Fitting a nanobody to a mycobacterial guanylyltransferase

A leucine juts from a loop of Mycobacterium molybdenum cofactor guanylyltransferase, beside a helix bearing glutamates. This loop and helix are where our nanobody is modelled to sit.

Target: MAAGKPASLAGVVLAGGASPWQGREKAMKQVPGSLAPMTMVEHAVSVVGERCQPVFVVASPGQSLPELPAQVVRDDVRGHGVLSAISRGLHAAAEAGATWAFLCSVDAAVLTVDVIDAVAARAAEVDADIVLPWDGSNHYLAAVYRTELAGQVDDLVAAGERNLPALIDRVDSQRVVISDSRPPADAKPTSGLRSLLGIGR

Starting nanobody: QVQLVEYGGGSVQAGGYLRLSCVASGSSRRFFVMGWYRQAPGKERELVASITSIGMTYYADSVKGRFTISRDNAKNTVYLQMNSLKPEDTAVYYCAASYDDGIESAYWGQGTQVTVSS

Folding the sequences together gives this model.
């Protein structure tokens, strides 16, 4: 399989959620402490749209969403796992001609433009299927994926798998250590992603 | 050092218009969110309008349809076109910008006075 490097990067925002009990409700929640009164899905699309074109939002059937500068695709399969949503998003990105997609959930705590830049830069340097940020934890739902993985995800869903470990066990992943990113000089501390992630679990 | 400077404040009669601009200097990258807040005497500072780097806009209900926010990412500049001004719009208008949308990590300008007389 030939190694692909991002020339352009599609975006995939999972608005139906990575968590069944929180998925649809989280997309419409307001971002706390925000300079702009955004829902989480609006925030995610704005962050991803800084670096990614086109941007796809994968929604559950009938999910209410605000107007977004993104293409909404519906996950027609009523599965309970995240793999179905990932497959729908990667297919959309591939059909748009992208070989890579930055894929995230709306509630990914590490979602920043700096993180997108870090994982995209690393994906251009290595021969991997997934490039993800690592800060003591793996963040597969804030990571760059080869869009050709869509077929493997389909096979896993057809075999009854629902969750990320089944995919992760079959693909080559590369971690990028993320650091406490700061705005340019003389900036106040930003969100402090590492401090917000918590140490204990 | 990041510095935000507002321009375009002044006095106008009700029904008039003003255009505010805010130029950010000292930044090596564009801001994720830029916007305008205002504070009238005896009131709390309130959001007027904000705009993300990809052009999503948000407006206070009191200014919808009258004010238009825009930005020029290449110049790190945000604008507020203020039409159909009312005496209730009288306030100090502050520019704000953030790399990550956080209000506590935002940079603020010194403010520019807008006065709307009857």
């Amino acid at each position: 399989m030939a190694a692909g490097k991002p020339a352009s990067l599609a975006g995939v925002v999972l608005a139906g959620g990575a968590s069944p009990w929180q998925g649809r409700e989280k997309a419409m929640k307001q971002v706390p402490g925000s300079l702009a009164p955004m829902t989480m899905v609006e925030h995610a699309v704005s962050v991803v749209g800084e670096r990614c074109q086109p941007v796809f939002v994968v929604a559950s059937p009938g999910q209410s969403l605000p107007e977004l500068p993104a293409q909404v695709v519906r996950d027609d399969v009523r599965g309970h796992g995240v793999l179905s949503a990932i497959s729908r998003g990667l297919h959309a990105a591939a059909e748009a001609g992208a070989t890579w997609a930055f894929l995230c959930s709306v509630d990914a705590a590490v979602l920043t433009v700096d993180v997108i830049d870090a994982v995209a830069a690393r994906a251009a340097e290595v021969d991997a299927d997934i490039v993800l940020p690592w800060d003591g934890s793996n963040h597969y739902l804030a990571a760059v994926y080869r869009t050709e993985l869509a077929g493997q995800v389909d096979d896993l869903v057809a075999a009854g798998e629902r969750n990320l470990p089944a995919l992760i066990d079959r693909v080559d992943s590369q971690r990028v250590v993320i650091s406490d990113s700061r705005p340019p000089a003389d900036a106040k501390p930003t969100s402090g992603l590492r401090s917000l992630l918590g140490i204990g679990r | 050092q990041v510095q935000l400077v507002e321009y375009g404040g002044g006095s106008v009669q009700a029904g008039g218009y003003l255009r505010l601009s805010c130029v950010a200097s000292g930044s090596s990258r564009r801001f994720f969110v830029m916007g305008w807040y205002r504070q009238a005497p005896g009131k709390e500072r309130e959001l007027v309008a904000s705009i993300t780097s990809i052009g999503m806009t948000y407006y206070a209900d009191s200014v919808k349809g009258r004010f238009t926010i825009s930005r020029d990412n290449a110049k790190n500049t945000v604008y507020l076109q203020m039409n159909s001004l009312k005496p209730e719009d009288t306030a100090v208008y502050y520019c704000a910008a953030s790399y990550d949308d956080g209000i506590e990590s935002a940079y603020w300008g010194q403010g520019t006075q807008v006065t709307v007389s009857s």

Numbering is sequential along each chain, with no antibody scheme. Every structure and outcome is computed, and none is confirmed by experiment. Each design mutates the incumbent, the best nanobody so far, and is compared with it.

1. Problem: What does D101S do in CDR3? Solution: Predicted affinity rises, making this the incumbent. The aspartate touches target S34 and M38 and hydrogen-bonds along the S34–A36 loop. Serine keeps the backbone pairing with L35 and bonds to S34 through backbone. Shedding a partly buried charge may outweigh the lost contacts.

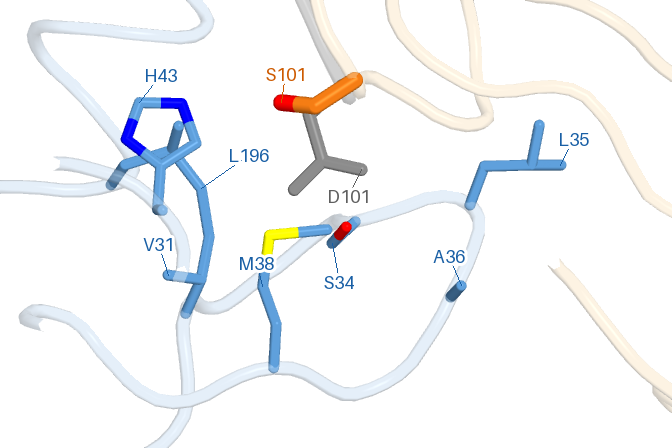
D101S near target S34, L35 and M38, with the old side chain gray, the new one orange and target residues blue. Dashes in these pictures mark polar contacts in a single prediction; the text follows the consensus of the predictions, so the two can differ.

2. Problem: How does S101T+G102Y fare in the same loop? Solution: The pair is predicted to be tolerated, without gain, so the incumbent stays. Threonine adds a hydrogen bond to target S34 and contact with H43, while tyrosine reaches V31. Elsewhere, nanobody S53 and W108 lose packing, perhaps cancelling those additions.

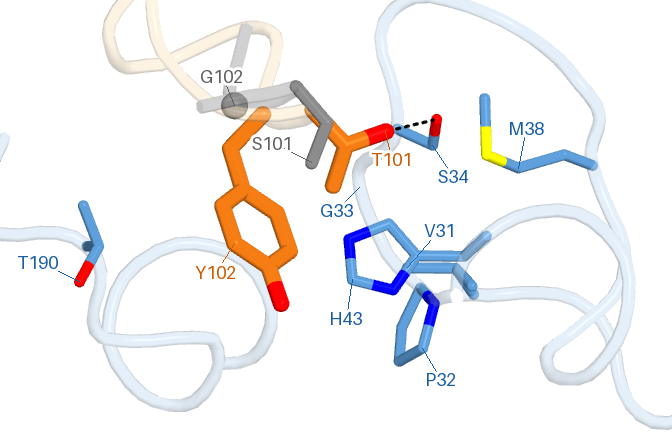
S101T+G102Y beside target V31, S34 and H43.

3. Problem: What about T52R in CDR2? Solution: Predicted affinity falls sharply. Threonine rests against S46 on the target helix, whereas arginine meets M38, and nanobody S101 loses its bond to target S34. The long side chain probably fits this close approach poorly.

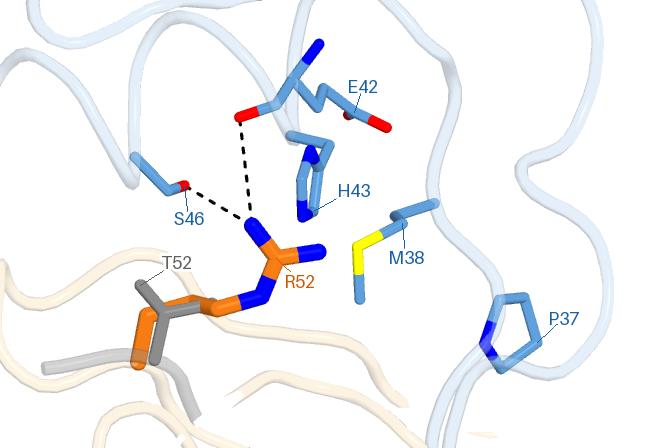
T52R near target M38 and S46.

4. Problem: What follows from S53D, next along CDR2? Solution: It is predicted to be severely damaging. Serine hydrogen-bonds to target E50, and with aspartate the complex cannot be modelled reliably. Repulsion between the carboxylates is a likely cause.

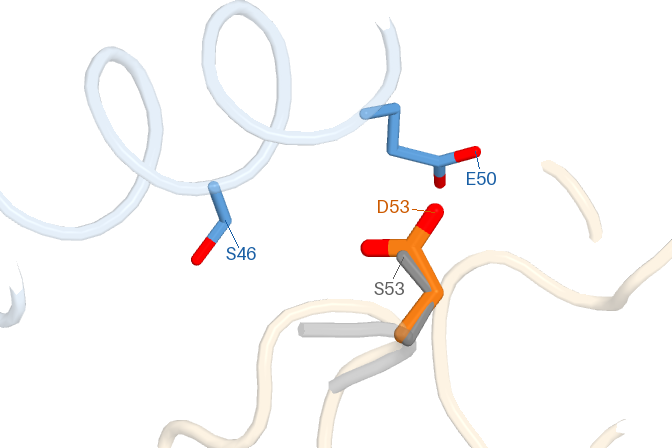
S53D laid onto the earlier pose, by target S46 and E50.

5. Problem: How does Y58L+I103D, spanning CDR2 and CDR3, perform? Solution: Predicted affinity drops steeply, and no dependable placement emerges. In the incumbent, Y58 lies against target P37, while I103 covers L35 and pairs with the G33 backbone. Losing the ring or putting charge beside leucine could each be responsible.

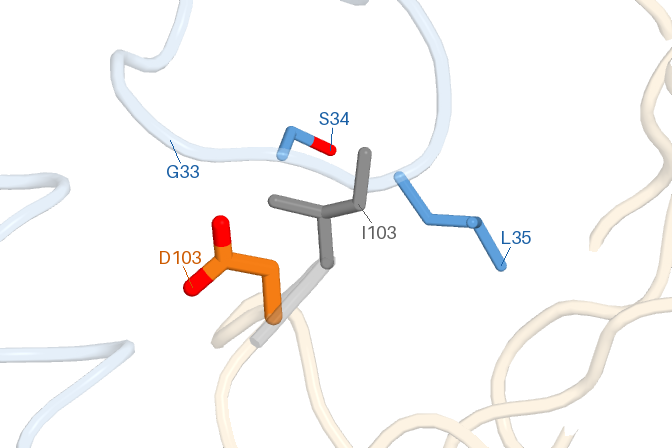
I103D laid onto the earlier pose, near target G33, S34 and L35.

6. Problem: What does F32Y do in CDR1? Solution: Heavy damage is predicted. Phenylalanine nestles among target M38, H43, S46 and V47. Tyrosine keeps all but M38, suggesting that its hydroxyl is awkward to accommodate here.

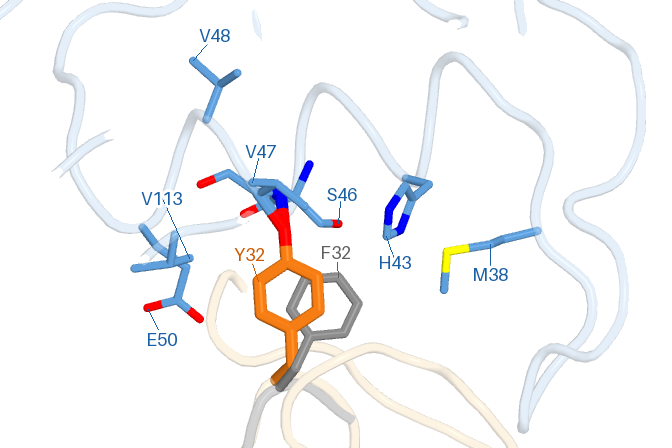
F32Y among target M38, H43, S46 and V47.

7. Problem: And the reverse exchange in CDR3, Y99F? Solution: It is predicted to be advantageous and joins the incumbent. Tyrosine only grazes target D186, and phenylalanine has no consistent partner. The nanobody shifts, but the contacts do not explain the gain.

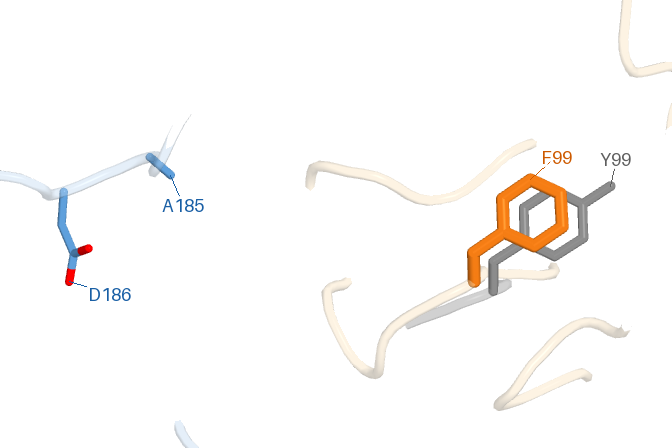
Y99F near target A185 and D186.

8. Problem: What happens with R29Y+F32W in CDR1? Solution: Predicted affinity plunges, leaving the arrangement uncertain. The pair removes the arginine that forms a salt bridge with target D114 and enlarges the ring facing H43 and V47. Crowding is plausible, but neither mutation is tested alone.

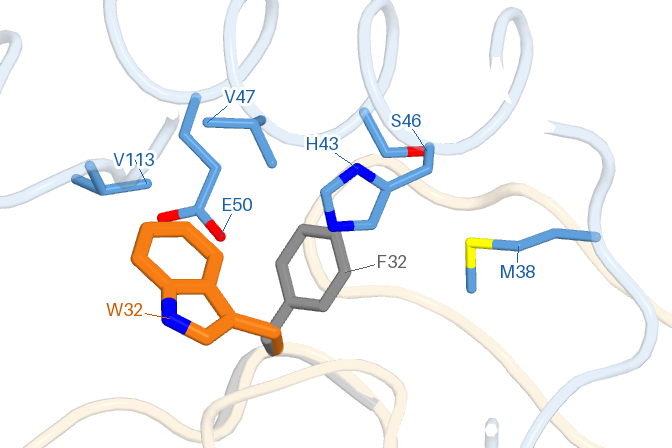
F32W laid onto the earlier pose, near target M38, H43 and V47.

9. Problem: How does I54L play out in CDR2? Solution: Predicted affinity falls a long way. Isoleucine spans target V45, S46, G49 and E50, while leucine retains only S46 and G49. The pose moves, and a new salt bridge from nanobody E104 to target R194 does not compensate. Branching close to the backbone seems to suit this surface.

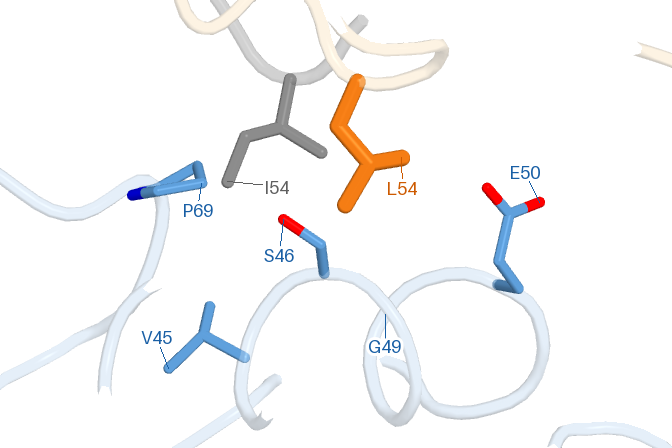
I54L against target V45, S46, G49 and E50.

10. Problem: What does T52P bring to CDR2? Solution: A large loss is predicted. Threonine both touches and hydrogen-bonds to target S46 in this incumbent. Proline merely brushes it, and the nanobody repositions. Together with arginine's result, this suggests the position needs a small hydroxyl side chain.

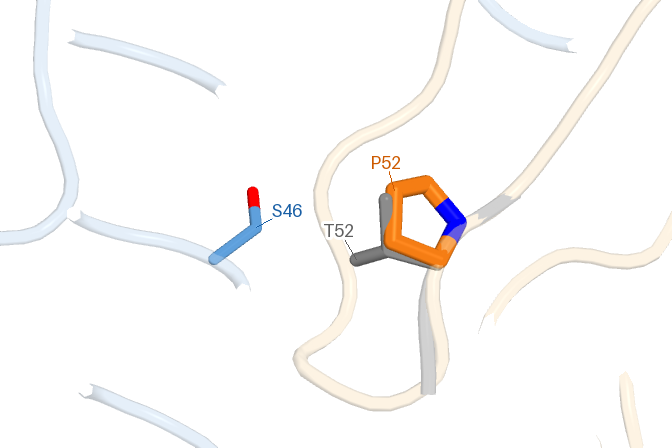
T52P by target S46, with the old nanobody laid onto the new pose.

11. Problem: How does S53D+S98I fare across CDR2 and CDR3? Solution: The pair is predicted to be very damaging, with no trustworthy model of the complex. S53 again gives up its hydroxyl for target E50, while S98 has only glancing contact with L35. Aspartate alone was already costly, so little can be learned about isoleucine.

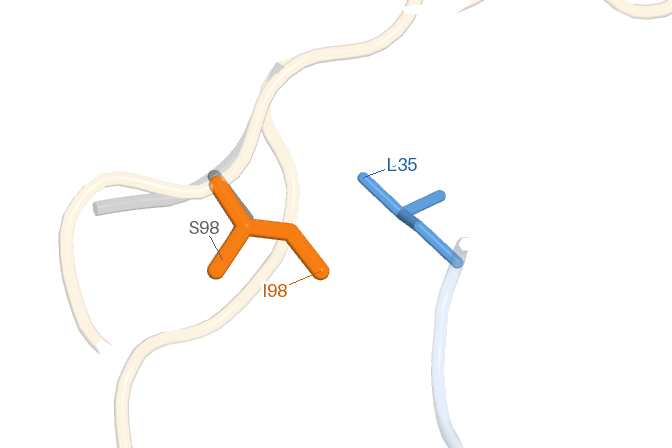
S98I laid onto the earlier pose, beside target L35.

12. Problem: What is the effect of S50R in CDR2? Solution: Predicted affinity falls. Like serine, arginine touches target A36, and it adds a salt bridge to E42 and a hydrogen bond to the P37 backbone. However, the pose shifts and nanobody Y58 loses target A36 and M38. The new bonds may cost more in packing than they return.

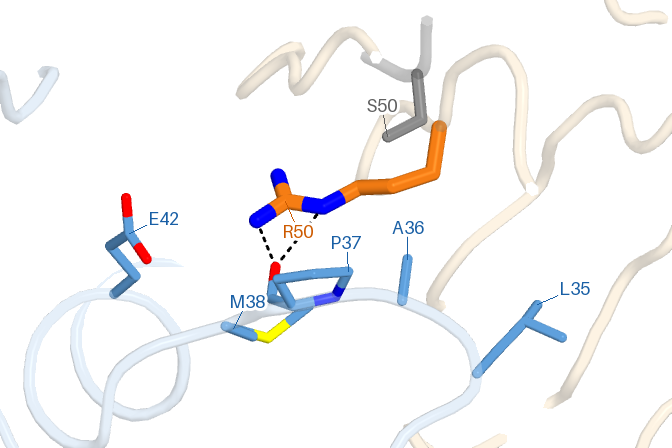
S50R near target A36, P37 and E42.

13. Problem: What comes of F32L+Y58F, in CDR1 and CDR2? Solution: Predicted affinity rises, and both mutations enter the incumbent. Leucine keeps target S46 and V47, trading M38 and H43 for E50. F58 preserves tyrosine's contacts with target A36, P37, M38 and E42. As the pose adjusts, nanobody W108 regains target L35 and nanobody R30 moves clear of the like-charged target R51. Better seating may explain the gain, which cannot be assigned to either mutation.

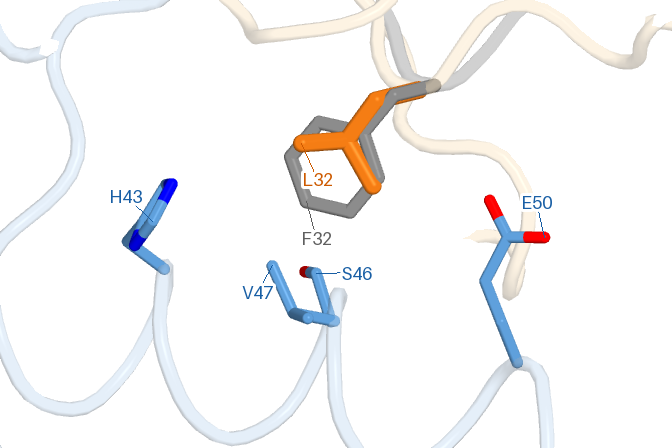
F32L near target H43, S46, V47 and E50, with the old nanobody laid onto the new pose.

14. Problem: How does G102P affect CDR3? Solution: It is predicted to be damaging. Both residues only skim target G33 and L35, but with proline the pose changes and nanobody S101 loses its backbone bond to target S34. Since tyrosine was tolerated here alongside S101T, backbone restriction is a likelier cause than size.

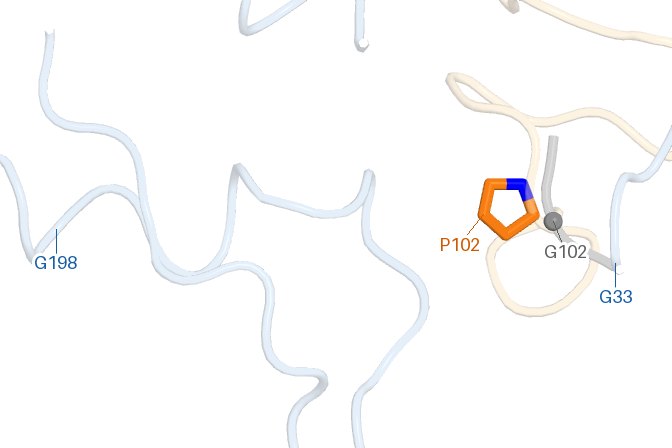
G102P near target G33 and G198.

15. Problem: What does S53K do in CDR2? Solution: Predicted affinity declines. Lysine replaces serine's hydrogen bond to target E50 with a salt bridge, but approaches the positive target R51. Nanobody R30 loses its own bridge to that glutamate, and L32 loses contact with it. With aspartate also unfavorable, a small neutral donor appears to fit best.

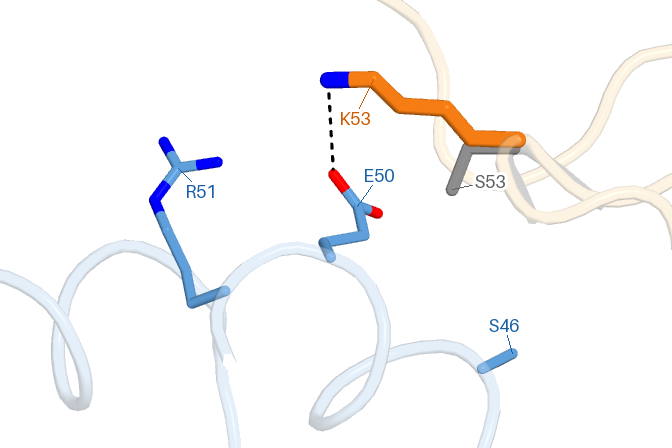
S53K near target S46, E50 and R51.

The best design carries F32L+Y58F+Y99F+D101S. Its interface is confidently modelled, and its predicted affinity is far above the starting nanobody's.

Final nanobody: QVQLVEYGGGSVQAGGYLRLSCVASGSSRRFLVMGWYRQAPGKERELVASITSIGMTFYADSVKGRFTISRDNAKNTVYLQMNSLKPEDTAVYYCAASFDSGIESAYWGQGTQVTVSS

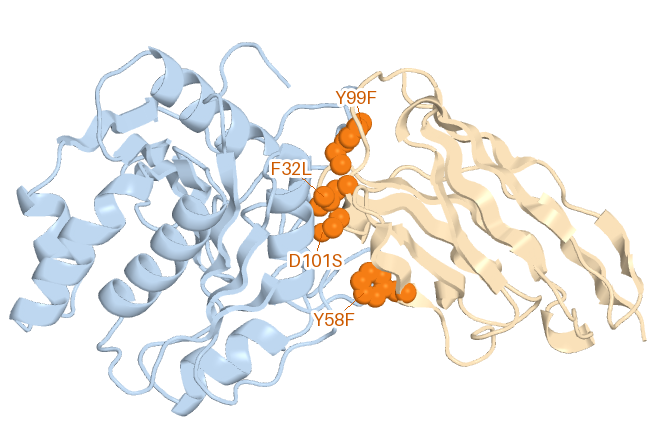
The final complex, target pale blue and nanobody pale orange, with mutated side chains as orange spheres.

What does this target want? The predictions favor enclosing its L35 with nanobody V33, Y37, A96, I103, A106 and W108, while positions 101 and 103 pair backbone to backbone with its loop. A small, uncharged residue suits 101, and an aromatic ring at 58 covers the target's A36–M38 stretch.

Along the target helix, they favor threonine at nanobody position 52 against S46, isoleucine at 54, and a modest hydrophobic side chain at 32, with leucine succeeding in combination with F58. Target E50 is best served by nanobody S53 and R30 together.

The predictions argue against charge at 53, arginine at 50 or 52, proline at 52 or 102, leucine at 54 and tyrosine at 32. An added salt bridge is a poor trade here when the surrounding contacts give way.